# Replacements in a minibinder against a nuclear transport factor 2 family protein

The binder covered a surface of β-strands, edged by loops and one end of a helix, on a nuclear transport factor 2 family protein from Paraburkholderia. This surface mixed hydrophobic and charged side chains.

Target sequence: MSSALEVGSAFMTCLAQHDVNGALTMCAPHCSIQIVPLALEGAIHVEGRAFFENWFHAFPDLSLTTRRMFATRDDVVAVETSFDGTQANAFLGAINQEKHVDLDEAWLLRVNADYIENVKLRWCQNQLYRRLAVRRLDRVTITT

Starting binder, 63 residues: GLTKEELENVKKFEKEMLEEARRFVEKGEKAPLFLFFAKQVVEYFSEDARKELEKLIKEIEKQ

Folding the sequences together gives this model.
């Protein structure tokens, strides 16, 4: 039996190693994912897998660092991370210009027993696009 | 019920979040990533910490 912190730590460790399959073994079969800047809600084993694989494909040298990790009283694990990497392929509509990205992220992992049942992920989309040198005309209406 | 370790971790988390929120208010910063994070976790705080963080969140949102 694992604590919520142990489950969350294992999940983030797998992602830091670009081990999508390993990270997903920490997730319940019906685990959902919400990626707030993309307005995406889906199944972690489908839409989540696709996002993580695209992320690591776009930044093969991606370094994901956990800055803080806390458990709440209801088995929600809050994680603050930063990622660093150099773009090598297209990512989220941004063409590859080989730019370096450093980006802060916030994660919420809801854990039930030994498995994650929900993942919420947020970053600042404007910061991401500035780092990727995406030209932005009148982007005031995009989801942050 | 939480274990002793889990309770200590929650208290540390509450203290750190309140301190960070106070710093954003003091500096007049918008802090959108912090607000997203704080809004998602605040309901899990103890009553006193929750009320204080909710007040600080509203102050940051007005900046």
């Amino acid at each position: 039996m694992s604590s919520a912190l142990e489950v969350g730590s294992a999940f983030m460790t797998c992602l830091a190693q670009h081990d999508v399959n390993g990270a997903l073994t920490m997730c319940a079969p019906h685990c959902s994912i919400q990626i707030v800047p993309l307005a995406l809600e889906g199944a972690i084993h489908v839409e989540g897998r696709a996002f993580f694989e695209n992320w690591f494909h776009a930044f093969p040298d991606l370094s994901l660092t956990t800055r803080r990790m806390f458990a709440t009283r209801d088995d929600v694990v809050a994680v603050e991370t930063s990622f660093d990497g150099t773009q090598a392929n297209a990512f989220l509509g941004a063409i590859n210009q080989e730019k370096h990205v450093d980006l802060d992220e916030a994660w919420l992992l809801r854990v039930n027993a030994d498995y994650i049942e929900n993942v919420k992920l947020r970053w600042c989309q404007n910061q991401l696009y500035r780092r990727l040198a995406v030209r932005r005309l009148d982007r005031v209406t995009i989801t942050t | 019920g939480l274990t002793k370790e889990e309770l200590e971790n929650v208290k540390k988390f509450e203290k750190e979040m309140l301190e960070e929120a106070r710093r954003f208010v003091e500096k007049g910063e918008k802090a959108p990533l912090f607000l997203f994070f704080a809004k998602q976790v605040v309901e899990y705080f103890s009553e006193d910490a929750r009320k204080e963080l909710e007040k600080l969140i509203k102050e940051i949102e007005k900046q």

All structures and binding effects reported here were computed, not measured. Each round altered the parent sequence, meaning the best design up to that point, and was compared with it.

## Round 1: V10->L

Binder V10, in helix 1, had no assignable contacts because the starting design could not be placed reliably on the target. The verdict on V10->L was essentially unchanged predicted binding. The longer leucine lay against target F70, but the replacement was not kept.

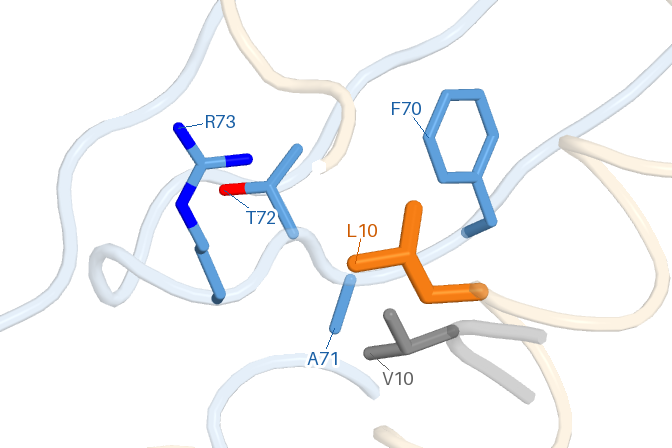
V10->L near target F70, A71, T72 and R73, with the old side chain gray, the new one orange and target residues blue. Dashes in these pictures mark polar contacts in a single prediction; the text follows the consensus of the predictions, so the two can differ.

## Round 2: F37->N/V41->N

Two hydrophobic residues in binder helix 2, their contacts still undefined, became asparagine. The variant was assessed, and the prediction was detrimental. Its placement remained uncertain, so contacts could not explain the result, although losing nonpolar surface was a plausible cost.

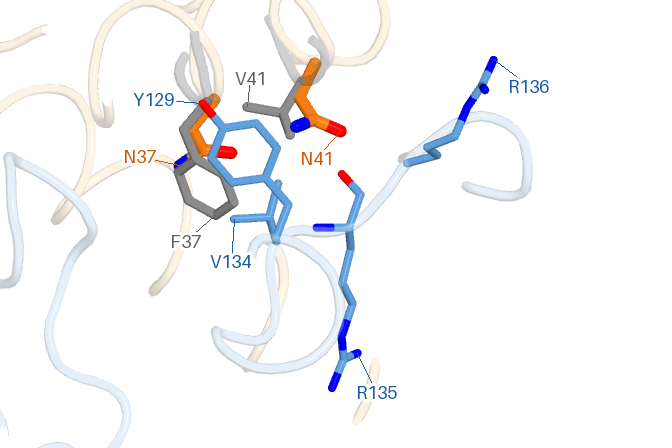
F37->N/V41->N with target Y129, V134, R135 and R136, the old binder laid onto the new pose.

## Round 3: L2->F/E14->A

Binder L2, in a loop, became aromatic, and E14, in helix 1, lost its charge. Neither had an established target partner. With both installed, the design was predicted to be an inferior binder. No reliable binding mode emerged to explain why, and the starting design remained the parent sequence.

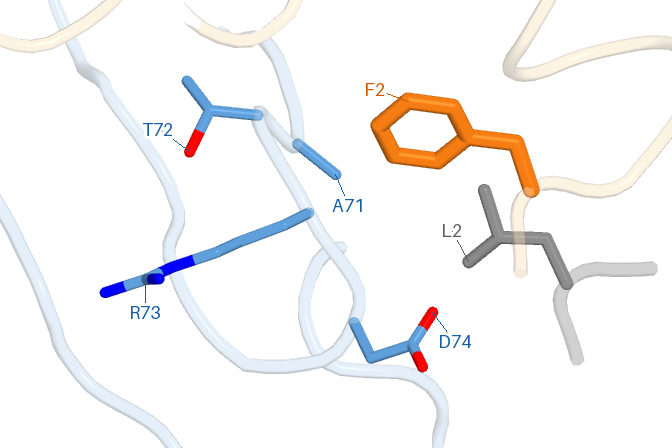
L2->F near target A71, T72, R73 and D74.

## Round 4: F13->A

Binder F13, in helix 1 and likewise without defined contacts, had its side chain cut to a methyl group. The computed verdict was improved binding, and the variant became the parent sequence. The binder now adopted a defined position, with A13 against target F70. Removing one bulky ring probably let the helix approach the other.

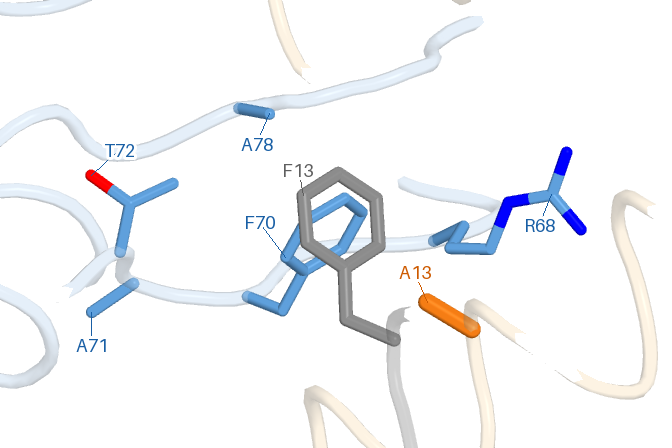
F13->A among target R68, F70, A71, T72 and A78.

## Round 5: V10->L/A13->L

Binder V10 grazed target F70 and A71, while binder A13 rested on that same ring. Making both leucine was predicted to be detrimental. Binder L13 still met target F70, but binder F45 lost it, and L10 only skimmed target A71, T72 and R73. Since V10->L alone had been neutral in the starting design, crowding at position 13 was the likelier cause.

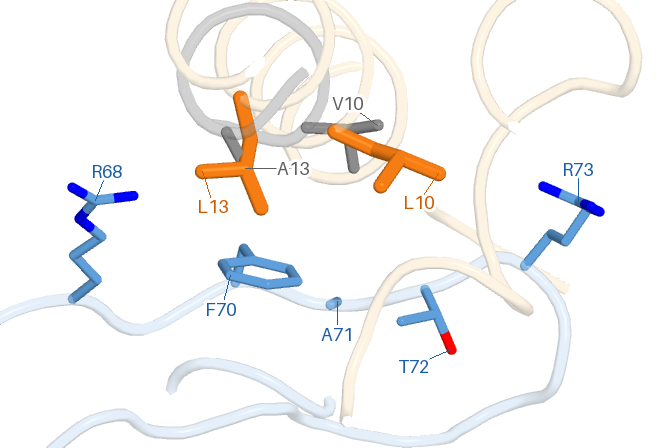
V10->L/A13->L beside target R68, F70, A71, T72 and R73.

## Round 6: A13->M/P32->A

Binder A13 touched target F70, and binder P32, in helix 2, brushed target R122 and C124. With methionine and alanine in their respective places, the design was expected to be a far inferior binder. It no longer had a dependable placement. Renewed bulk at position 13 could account for this, but the effect of removing the proline was not isolated.

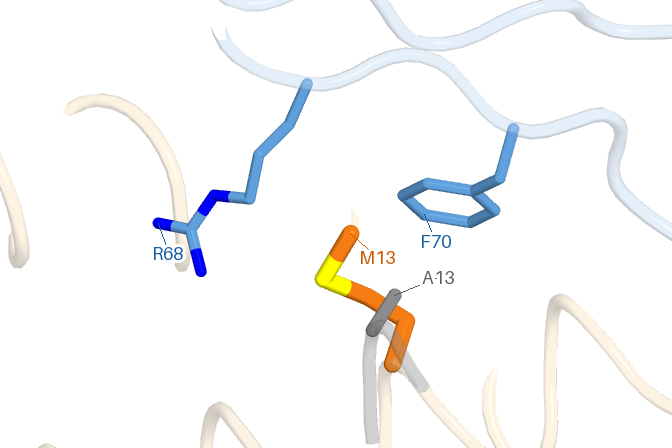
A13->M beside target R68 and F70.

## Round 7: E16->Q

Binder E16, in helix 1, formed a salt bridge with target R68. The verdict on E16->Q was reduced predicted binding. The binder's position again became uncertain. Glutamine has similar size but no charge, which suggested that attraction to the arginine helped seat this parent sequence.

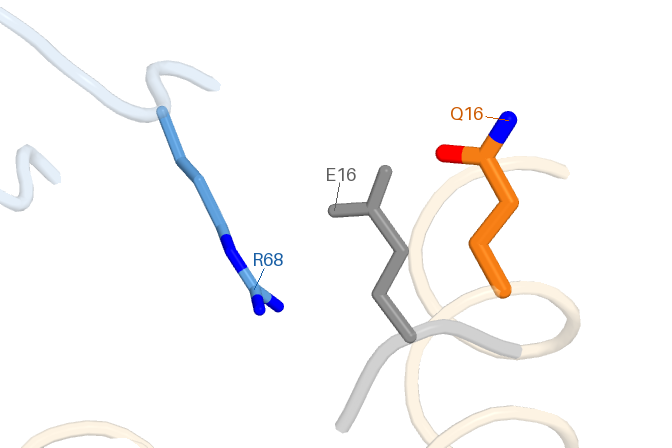
E16->Q with target R68.

## Round 8: L2->A

Binder L2 lay across target A71, T72 and R73. The alanine variant was modelled and judged detrimental. Binder A2 kept only a faint contact with target R73, probably being too short to cover this edge. Elsewhere, binder Y44 reached target V76, binder E16 and L33 lost target R68 and E105 respectively, and binder E20 moved away from the like-charged target E80.

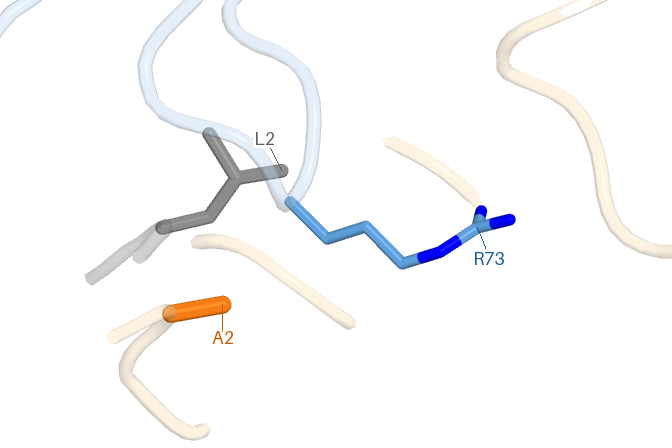
L2->A near target R73, the old binder laid onto the new pose.

## Round 9: L2->I/V10->L

In the parent sequence, still carrying only F13->A, L2 covered target A71 through R73, and V10 lightly touched target F70 and A71. With L2->I/V10->L installed, the design was predicted to be a superior binder, and both were carried forward.

Binder I2 contacted target T72 and R73, while L10 spanned target F70 and R73. Binder E6 and N9 gained hydrogen bonds to the backbone of target A4 and M69 respectively, suggesting a better seated helix 1, though neither replacement could be credited alone. The shifts at binder E16, E20, L33 and Y44 matched round 8, so they were unlikely to explain either result by themselves.

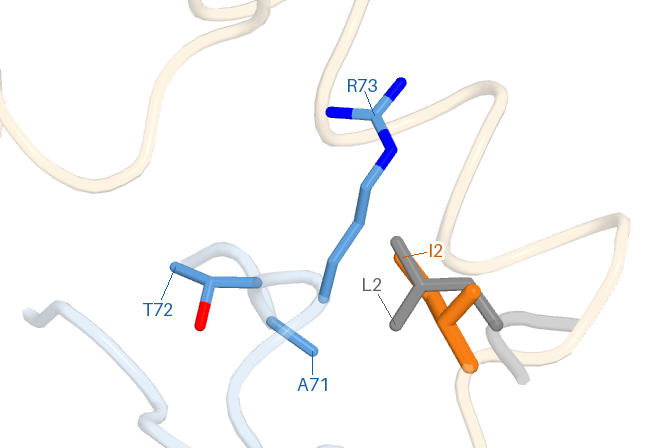
L2->I near target A71, T72 and R73.

## Round 10: N9->Q/A13->R

In helix 1, binder N9 hydrogen-bonded to the backbone of target M69, and A13 sat on target F70. The computed verdict on N9->Q/A13->R was reduced binding. Binder Q9 merely grazed target L5, and R13 pressed against target F70 and the positively charged R68. Repulsion, bulk or the lost hydrogen bond may have outweighed new contacts from binder F37 and Q40 to target R68 and A106.

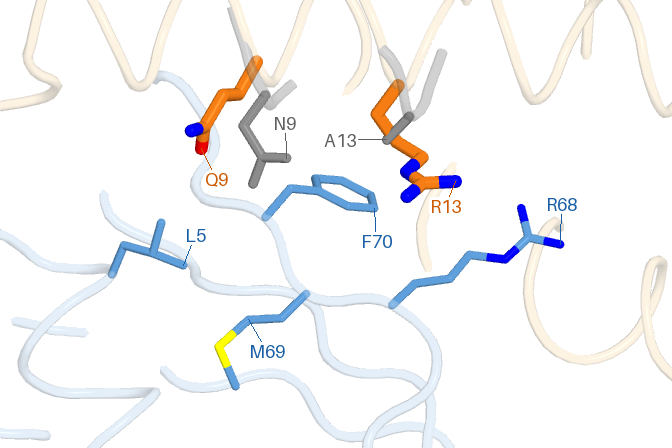
N9->Q/A13->R with target L5, R68, M69 and F70.

## Round 11: L10->I

Binder L10 bridged target F70 and R73. Exchanging it for its isomer was predicted to be strongly detrimental. Isoleucine met target A71, T72 and R73 but missed F70, and binder E6 lost its hydrogen bonds to target S3, A4 and L5. Branching next to the backbone, as in the original valine, apparently suited this site less well.

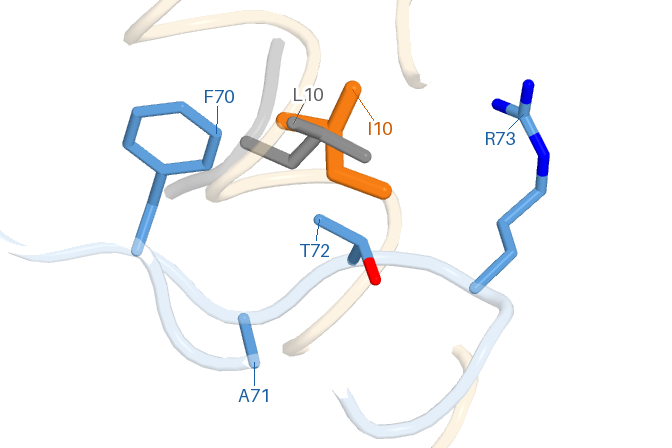
L10->I with target F70, A71, T72 and R73.

## Round 12: V41->K

Binder V41, in helix 2, leaned on target F70. With lysine there, the design was modelled as a far inferior binder. It could not be placed reliably, probably because a long, charged side chain was costly to bury against the ring.

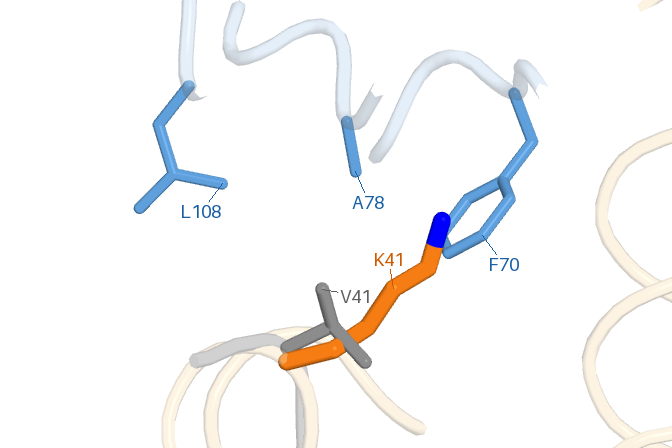
V41->K near target F70, A78 and L108, the variant laid onto the earlier design's pose.

## Round 13: M17->Q

Binder M17, in helix 1, lay along target R68. The verdict on M17->Q was sharply reduced predicted binding. Glutamine formed a hydrogen bond to target E80, which presumably did not repay the loss of methionine's nonpolar packing.

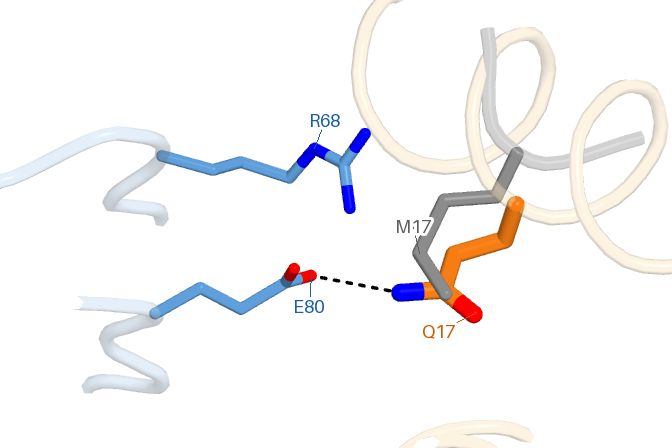
M17->Q with target R68 and E80.

## Round 14: E6->K/L7->F

In helix 1, binder E6 hydrogen-bonded to target S3 and the backbone of A4 and L5, and touched L5 and A71. Binder L7 skimmed target R73. The double variant was assessed, and the prediction was detrimental.

Binder K6 kept target A71, bonded to the backbone of T72 and formed a salt bridge with D75, while binder F7 found no lasting partner. Glutamate suits the exposed backbone NH groups at a helix's start, so losing that pairing was a plausible, though not isolated, cause.

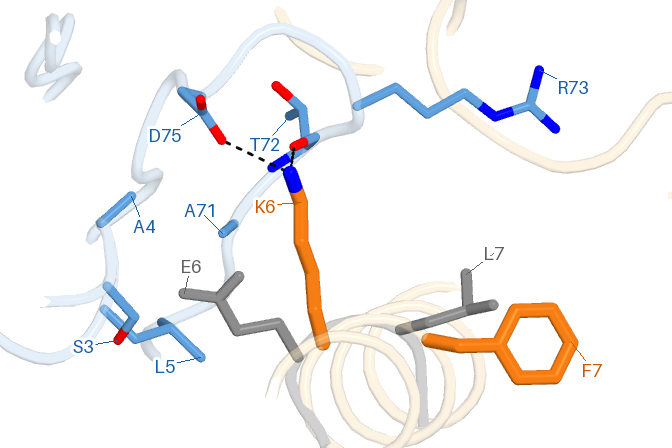
E6->K/L7->F with target S3, A4, L5, A71, T72, R73 and D75.

## Round 15: E54->R

Binder E54, in helix 3, had no persistent contact with the target. With arginine installed, the design was predicted to be a roughly equivalent binder, and the parent sequence was retained. Binder R54 also stayed off the target, which probably explained the tolerance. Binder E16 regained its salt bridge with target R68, while I2 lost target R73.

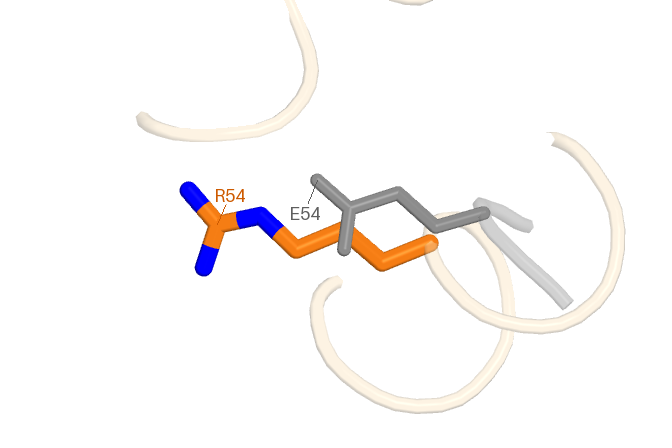
E54->R, with no target residue near enough to draw.

## Round 16: F37->L

Binder F37, in helix 2, contacted target F70, V79, E80 and A106. The computed verdict on F37->L was greatly improved binding, and it was kept. Leucine settled against target E80, A106 and L108, and binder E5, N9 and E16 gained packing against target L5, F70 and R68 respectively. Hydrogen bonds to target S3 and M69 and a contact with V76 were lost. The smaller, still hydrophobic side chain probably let both helices fit the strands better.

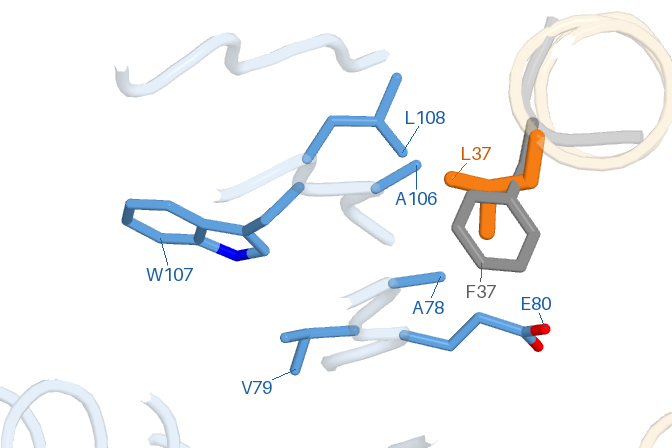
F37->L with target A78, V79, E80, A106, W107 and L108, the old binder laid onto the new pose.

## The L2->I/V10->L/F13->A/F37->L design

The best design overall carried these four replacements. It had a confidently modelled interface and was predicted to bind far better than the start.

Final sequence: GITKEELENLKKAEKEMLEEARRFVEKGEKAPLFLFLAKQVVEYFSEDARKELEKLIKEIEKQ

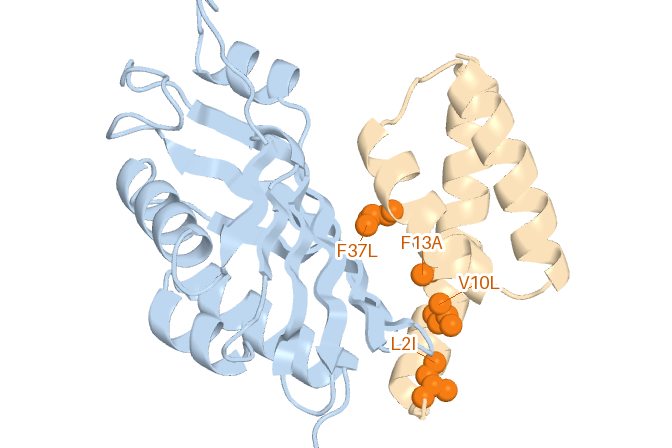
The final complex, with the target pale blue, the binder pale orange and side chains differing from the start as orange spheres.

The predictions favored a binder that surrounded target F70 with well-fitted nonpolar side chains: leucine at 10, a small alanine at 13, methionine at 17 and valine at 41. Alongside these, binder F36 and L37 covered target A106 and L108, with leucine much preferred to phenylalanine at 37, and binder L33 reached target D104, E105, R122 and W123. At the rim, they favored a branched hydrophobic residue at 2 against target R73, glutamate at 6 for the backbone of target A4 and L5, and negative charge facing target R68, supplied by binder E16 and E20.

They disfavored isoleucine at 10, alanine at 2, and the polar or charged residues tried at 17 and 41. Every larger residue at 13 also fared worse than alanine, although only phenylalanine was compared in isolation.